# Side-chain requirements of an antibody Fv directed at a DUF904 protein

A helical surface crowded with charges of both signs poses an awkward problem for a binder, because a side chain that pairs with one residue may be repelled by the next. The site studied here, on a DUF904 domain-containing protein from Bradyrhizobium, was of this kind, with acidic and basic residues interspersed among leucines. All structures and outcomes below were computed predictions, untested by experiment.

Target sequence: MYKDAIIDELRQIELDVVEGEKRLAELEALLINLKRLNEDTAKVHAELEVMRKNQLDREQNRQRLLSLLHP

Starting Fv: VH: QVELVQSGAEVKKPGESLKISCKGSGKLFAFSDVGWVRQAPGKGLEWMGIIHPKDSDTRYSPSFQGQVTISADKSISTAYLQWSSLKASDTAMYYCARAQETASGYAIDYWGQGTLVTVSS VL: DIALTQPASVSGSPGQSITISCTGTSSDVRFLNYISWYQQHPGKAPKLMIYEVSKRPSGVSNRFSGSKSGNTASLTISGLQAEDEADYYCSSGSSFHRYIVFGGGTKLTVL

The predicted pose of the binder on its target:
Amino acid sequence: MYKDAIIDELRQIELDVVEGEKRLAELEALLINLKRLNEDTAKVHAELEVMRKNQLDREQNRQRLLSLLHP
Amino acid sequence: QVELVQSGAEVKKPGESLKISCKGSGKLFAFSDVGWVRQAPGKGLEWMGIIHPKDSDTRYSPSFQGQVTISADKSISTAYLQWSSLKASDTAMYYCARAQETASGYAIDYWGQGTLVTVSS
Amino acid sequence: DIALTQPASVSGSPGQSITISCTGTSSDVRFLNYISWYQQHPGKAPKLMIYEVSKRPSGVSNRFSGSKSGNTASLTISGLQAEDEADYYCSSGSSFHRYIVFGGGTKLTVL
């Protein structure tokens, strides 16, 4: 794998990690507001579970790419 | 269950403008990715683009960039697909779609019923 | 860039198994890890049948299964029934780029 290809992929995954953090924060804030209003939270919890797993996977892929640059 | 209800069928002439709508349910609408899919008569499905209503982040398929406008009004849980000047080749069924992150990808788990747009002289 | 190729049509008899293929371009084989399959009956909206190559949404019959080998994903329908006659689309998408690509579609005829 060329270093240039790894750097390009790493740049893209960094953008995706930041976007994922934003999306998680939005939905966590919605969860807090629903709790304050004593409203149903089941759907938001289900969505957060998937999003947290995907964010973890993105972070793990980021670490994999970094390890390819620093043997 | 997410329900997506689209506006009714349209019959238009070339050159006219049009805005069709897709109304979602529940508070998660603004936090979901809402996309549009075209299907010309007898043809396959074509991805047009997507919007995240909470922040209005909008992405277009290259084939549709500059050809349509995708927008949303999160206060009424509605997404829109809009043409400034219709062409006969815009005759198609248009579906709105909720795209959901899966563990490693992106899939459409809910579809609207479709809006038939007919553009003829 | 990315394209998904499907056969134009396939056919089978009631009770048989059939397989519909979806072959991607070779630019990124990880793209096939995101494959979904949609069923569309005439005049109706598509329905998600398979996501992430092989997973079924709740309410989808276990007669529908998905797999991947190399640069080709496959939808297999076992115990073929008349109501399975429909158009089938594979798709792939990336949450990173907020877009989806569809295959050209396959018409399944049940003889």

Binder residues are marked HC (heavy chain) or LC (light chain), and unmarked residues belong to the target. Numbering is sequential along each chain and follows no antibody scheme.

In the starting model, HC L28 and HC F31 lay against a patch that included target L27 and L30. HC D33, HC D55 and HC E101 formed salt bridges with target R23, K22 and R58, respectively. Each trial edited the best design so far, termed the baseline, and was compared with it.

## Trial 1

HC D33E and HC A103G together were predicted to impair binding and were not retained. HC D33, in CDR-H1, had paired with target R23, whereas HC A103, in CDR-H3, had no consistent partner. A longer acid or a more flexible loop might have been responsible, but the variant could not be placed reliably on the target.

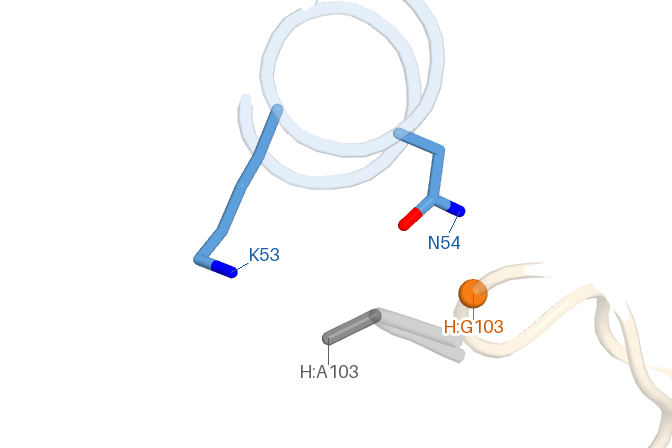
HC A103G near target K53 and N54, overlaid on the baseline pose, with the old side chain gray, the new one orange and target residues blue. Each close-up shows one of several predicted models, with close polar atoms joined by dashes; the text counts only contacts that most of the models share.

## Trial 2

HC H52Y greatly increased predicted affinity and entered the baseline. Like the histidine before it, this CDR-H2 tyrosine rested against target R23 and hydrogen-bonded to E26, so the contacts alone did not explain the gain. The longer phenolic side chain may have satisfied both interactions with better geometry.

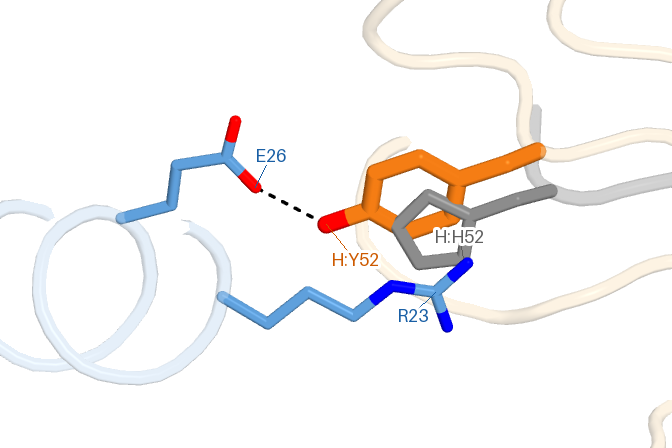
HC H52Y beside target R23 and E26.

## Trial 3

Combining HC Y52D with LC R98D was predicted to be strongly deleterious, and the baseline stood. HC Y52 had engaged target R23 and E26, while LC R98, in CDR-L3, had sat near the like charge of R23. Reversing that light-chain charge could in principle have relieved repulsion, but no dependable pose emerged in which to assess either aspartate.

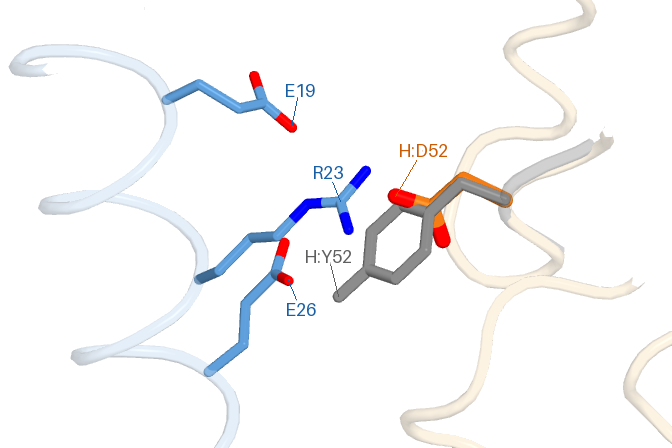
HC Y52D overlaid on the baseline pose, with target E19, R23 and E26.

## Trial 4

With HC F31L, HC R98I and HC T102V, predicted affinity decreased, and all three were dropped. HC L31 still met target E26, L27 and L30, though with a smaller side chain. In CDR-H3, HC I98 lost a marginal contact with E47, and HC V102 only grazed N54 where threonine had made a backbone hydrogen bond. HC K54 also left E26. No single edit could be blamed.

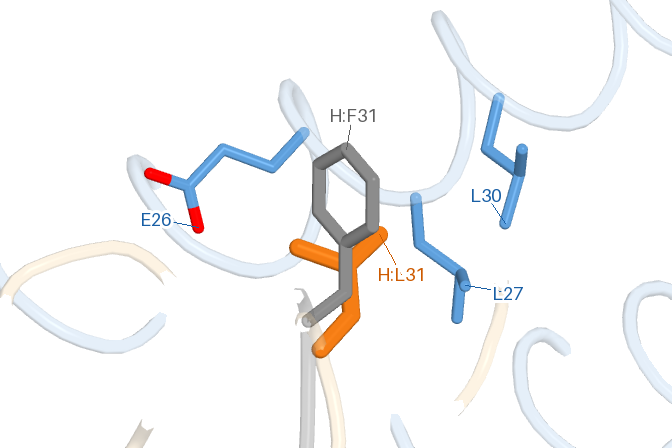
HC F31L against target E26, L27 and L30.

## Trial 5

On its own, HC Y52D was predicted to impair binding severely and was rejected. The model gave no trustworthy pose, but aspartate lacks the ring that had covered target R23, and it would present a negative charge to E26 in place of a hydrogen-bond donor. This edit was therefore sufficient for a large loss like that in trial 3.

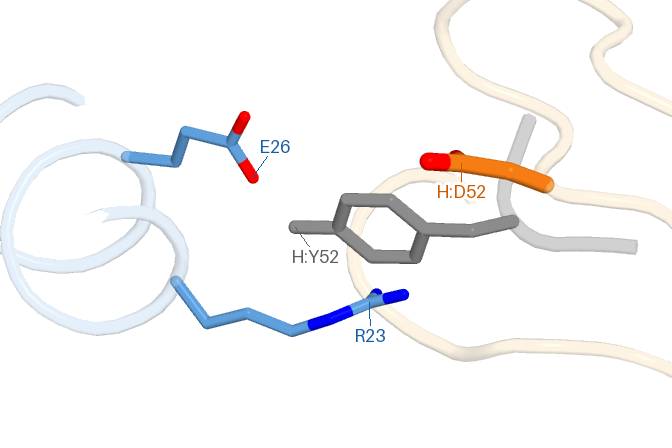
HC Y52D with target R23 and E26.

## Trial 6

The pair HC F31H and HC D33Q sharply decreased predicted affinity and was discarded. HC H31 kept the contacts with target E26, L27 and L30, but offered the leucines a more polar ring. HC Q33 still touched R23, although a neutral amide could not preserve the salt bridge. Elsewhere, a hydrogen bond from HC Q100 to E47 disappeared. Either edit, or both, could have caused the decline.

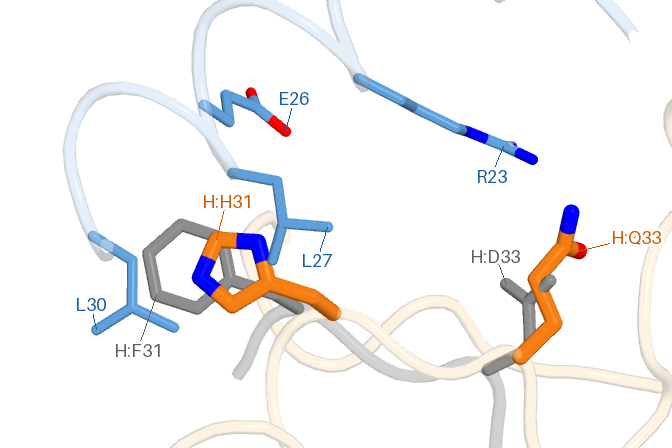
HC F31H and HC D33Q among target R23, E26, L27 and L30.

## Trial 7

HC K27N with HC Y52E was predicted to be highly deleterious, leaving the baseline unchanged. HC N27 touched target L34 and replaced the lysine's salt bridge to E39 with a hydrogen bond. HC E52 lost both tyrosine contacts and put an acid beside E26. The pose shifted: salt bridges to K22 and E9 broke, while HC K54 paired with E26 and HC E101 with R23. Repulsion at HC position 52 plausibly contributed.

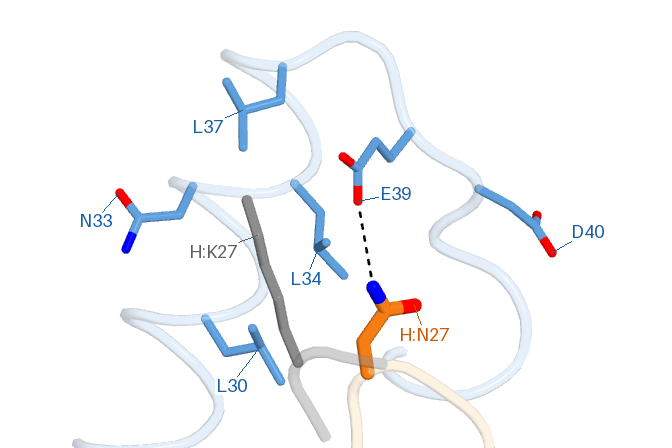
HC K27N near target L30, L34, L37 and E39.

## Trial 8

Predicted affinity decreased with HC L28Y, HC D55E and LC H97S, and none was kept. HC Y28 met target K43 and E47 as leucine had. HC E55, however, lost the salt bridge to K22 and approached the like charge of E26, suggesting that an acid's length mattered here. LC S97 gave up the histidine's packing and hydrogen bond with Q12, and LC R30 parted from E9.

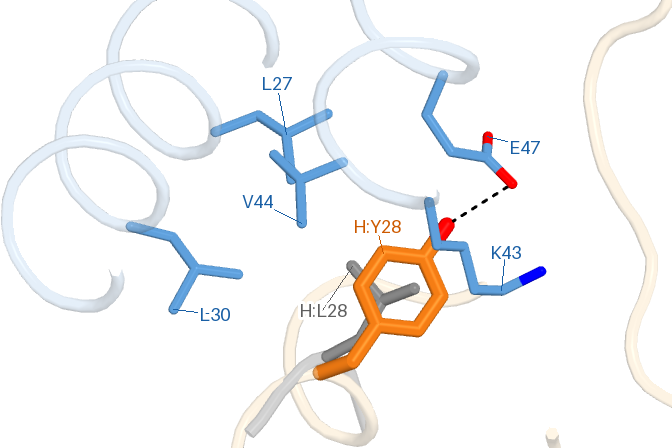
HC L28Y alongside target L27, K43, V44 and E47.

## Trial 9

The single edit HC Y52F was predicted to impair binding greatly, so tyrosine remained. Phenylalanine still lay against target R23 but could not hydrogen-bond to E26, and a new salt bridge from HC E101 to R23 did not compensate. Because the two side chains differ only by a hydroxyl, the result pointed to that group's bond with E26 as a major contributor.

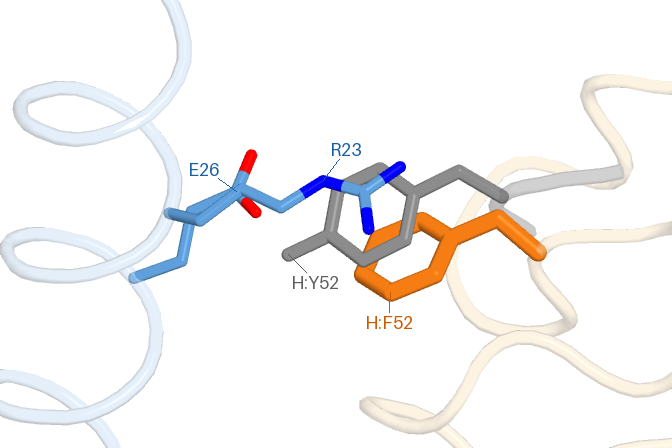
HC Y52F next to target R23 and E26.

## Trial 10

HC S104R, LC S95N and LC R98K were together predicted to improve binding, and all entered the baseline. Where HC S104 had lacked a stable partner, arginine reached from CDR-H3 to form salt bridges with target E9 and D16 and lie against I13. LC N95 only brushed D16 and R58, and LC K98 remained near the like charge of R23. HC E101 also engaged R23, while LC F96 left D16. The new arginine seemed the likeliest source of the gain, although it was not tested alone.

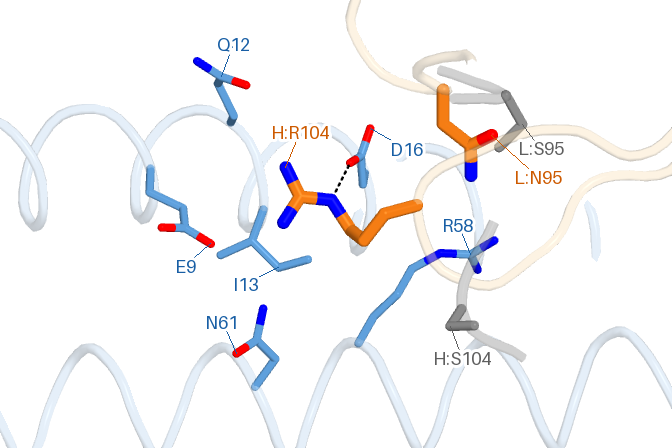
HC S104R and LC S95N near target E9, I13, D16 and R58, with the earlier binder overlaid on the variant's pose.

## Trial 11

The combination of HC D55L, HC E101D and LC H97Y was predicted to be deleterious and was set aside. HC L55 could not pair with target K22. The shorter HC D101 kept its links to N54 and R58 but no longer reached R23, and LC Y97 exchanged a faint contact with Q12 for one with L15. HC R104, though unedited, moved from E9, I13 and D16 to D57, so part of the cost may have been indirect.

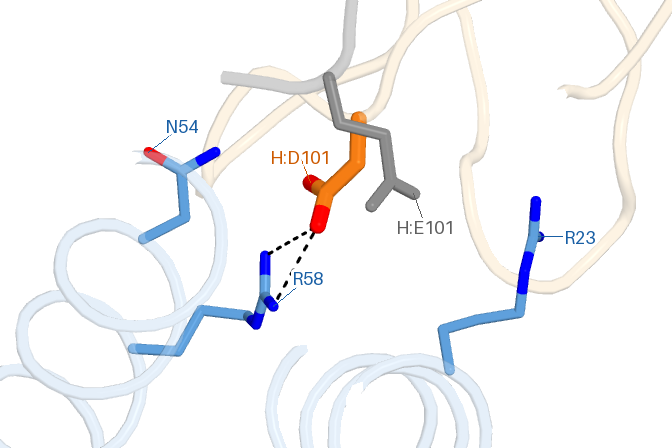
HC E101D with target R23, N54 and R58.

## Trial 12

HC Y52W decreased predicted affinity and was not adopted. Tryptophan preserved both the packing against target R23 and the hydrogen bond to E26, which may explain a milder penalty than phenylalanine's. Its bulk perhaps disturbed nearby residues, since HC L28 no longer rested on L27, nor HC E101 on R23.

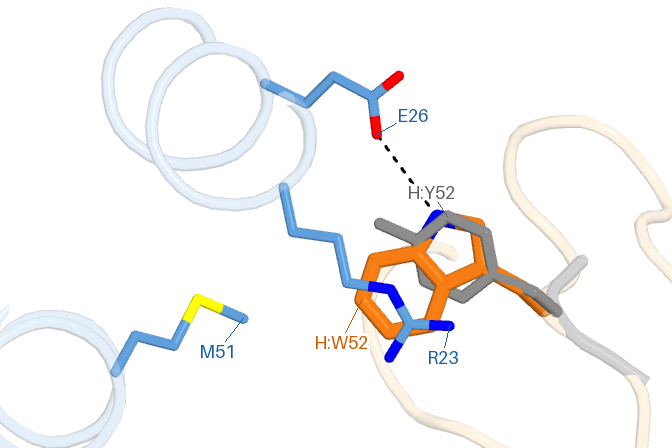
HC Y52W near target R23, E26 and M51.

## Trial 13

Introducing HC K54G and HC R104Y was predicted to impair binding, and the baseline was kept. HC G54 lost the lysine's contact with target E26. HC Y104 lay against I13 and N61 but could not form the salt bridges to E9 and D16, and LC F96 moved from Q12 and L15 to D16 and E19. This was consistent with a preference for positive charge at HC position 104, though the glycine confounded the comparison.

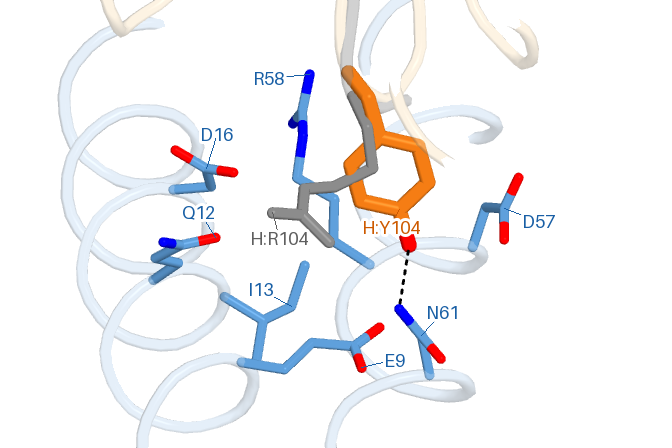
HC R104Y among target E9, I13, D16 and N61.

## Trial 14

Repeated on the baseline from trial 10, HC Y52F again caused a large decrease in predicted affinity and was rejected. The ring stayed on target R23 and the hydrogen bond to E26 vanished. HC R104 also lost E9, I13 and D16 and approached the like charge of R64. The hydroxyl thus appeared important in both backgrounds, possibly helping to hold the wider interface in register.

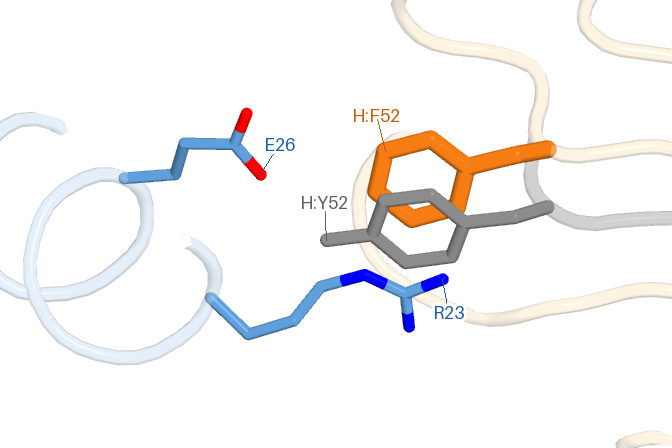
HC Y52F shown with target R23 and E26.

## Trial 15

HC Y52R together with LC R30G was predicted to be deleterious, and neither was carried forward. HC R52 kept the packing against target R23 and formed a salt bridge with E26, but brought positive charge close to K22 and R23. In CDR-L1, LC G30 lost the arginine's packing and salt bridge with E9. The repulsion, the lost pairing or both may have outweighed the new bridge.

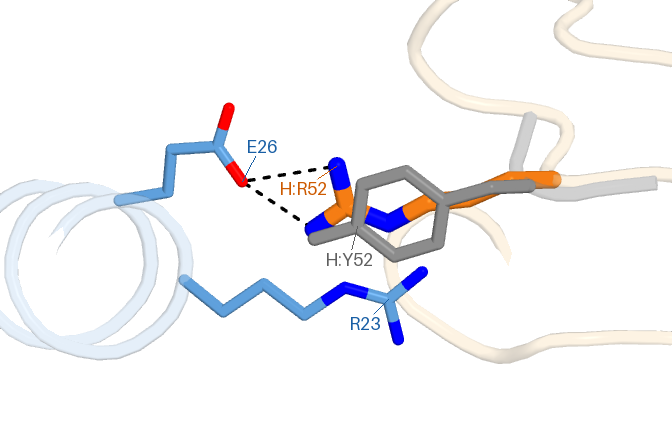
HC Y52R beside target R23 and E26.

## Trial 16

With HC E101R and LC N95S, predicted affinity increased, and this variant became the baseline. HC E101 had formed salt bridges with target R23 and R58, both of which were like charges to the incoming arginine. HC R101 nevertheless gained a salt bridge to D16 and a hydrogen bond to its backbone, lay along E19 and R23, and kept the backbone hydrogen bond with N54. The restored LC S95 hydrogen-bonded to D16, which asparagine had only skimmed. Packing also appeared between HC K27 and L30 and between HC Q100 and V50, while LC E52 neared the like charge of D57. The new contacts apparently outweighed the repulsions, though neither edit was isolated.

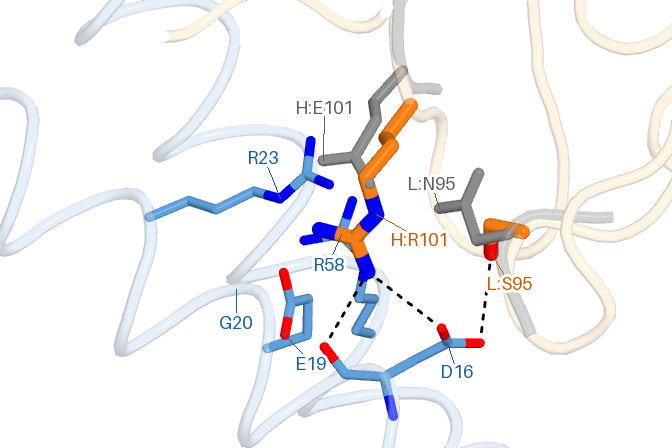
HC E101R and LC N95S with target D16, E19, R23 and R58.

## Trial 17

HC F31Y with LC E52S was predicted to be roughly neutral, and the baseline was retained. HC Y31 contacted target E26, L27 and L30 just as phenylalanine had. In CDR-L2, LC S52 removed the like charge near D57 but found no partner. Both edits may have mattered little, or their effects may have cancelled.

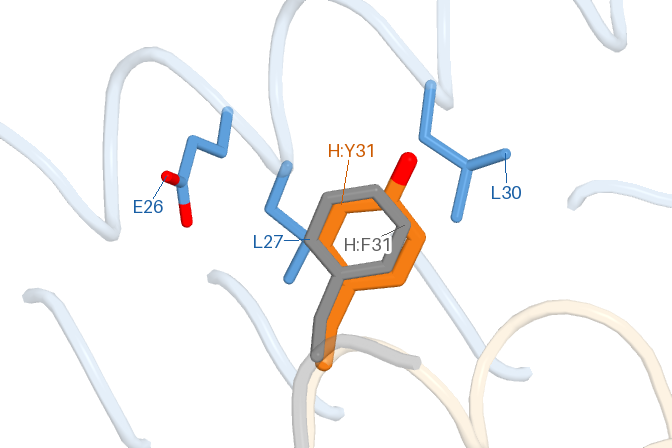
HC F31Y against target E26, L27 and L30.

## The resulting design and the preferences of the site

The best design overall came from trial 16. It differed from the start by HC H52Y, HC E101R, HC S104R and LC R98K, and had much higher predicted affinity and a confidently modelled interface.

Final Fv: VH: QVELVQSGAEVKKPGESLKISCKGSGKLFAFSDVGWVRQAPGKGLEWMGIIYPKDSDTRYSPSFQGQVTISADKSISTAYLQWSSLKASDTAMYYCARAQRTARGYAIDYWGQGTLVTVSS VL: DIALTQPASVSGSPGQSITISCTGTSSDVRFLNYISWYQQHPGKAPKLMIYEVSKRPSGVSNRFSGSKSGNTASLTISGLQAEDEADYYCSSGSSFHKYIVFGGGTKLTVL

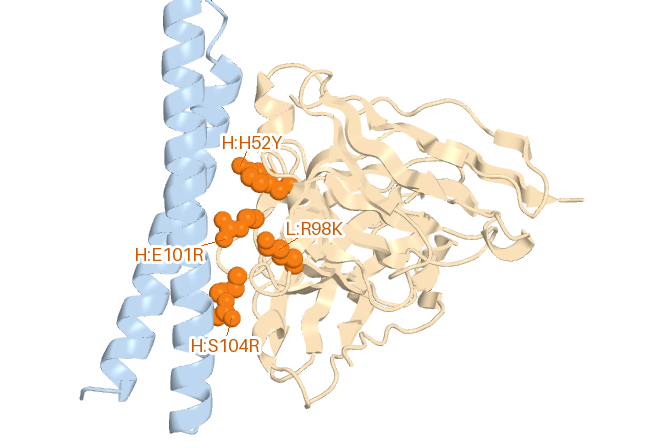
The final complex, with the target pale blue, the binder pale orange and side chains that differ from the start as orange spheres.

The predictions most clearly favored tyrosine at HC position 52, with its ring against target R23 and its hydroxyl bonded to E26. Histidine and tryptophan made the same contacts yet fared worse, suggesting that shape mattered as well. On the evidence of combined edits, the predictions also favored arginines at HC positions 101 and 104 and a small hydrogen-bonding serine at LC position 95. All three converged on target D16, and HC R104 also reached E9.

Around these positions, the favored design kept hydrophobic HC L28 and HC F31 on the leucine patch and LC F96 on target Q12 and L15. The short acids HC D33 and HC D55 paired with R23 and K22, and the basic HC K27 and HC R98 with E39 and E47. The predictions argued most strongly against an acid or a ring without a hydrogen-bond donor at HC position 52. They also disfavored every variant that replaced HC D33 or HC D55, even with glutamate, or that put leucine or histidine at HC position 31, although those edits always came with others.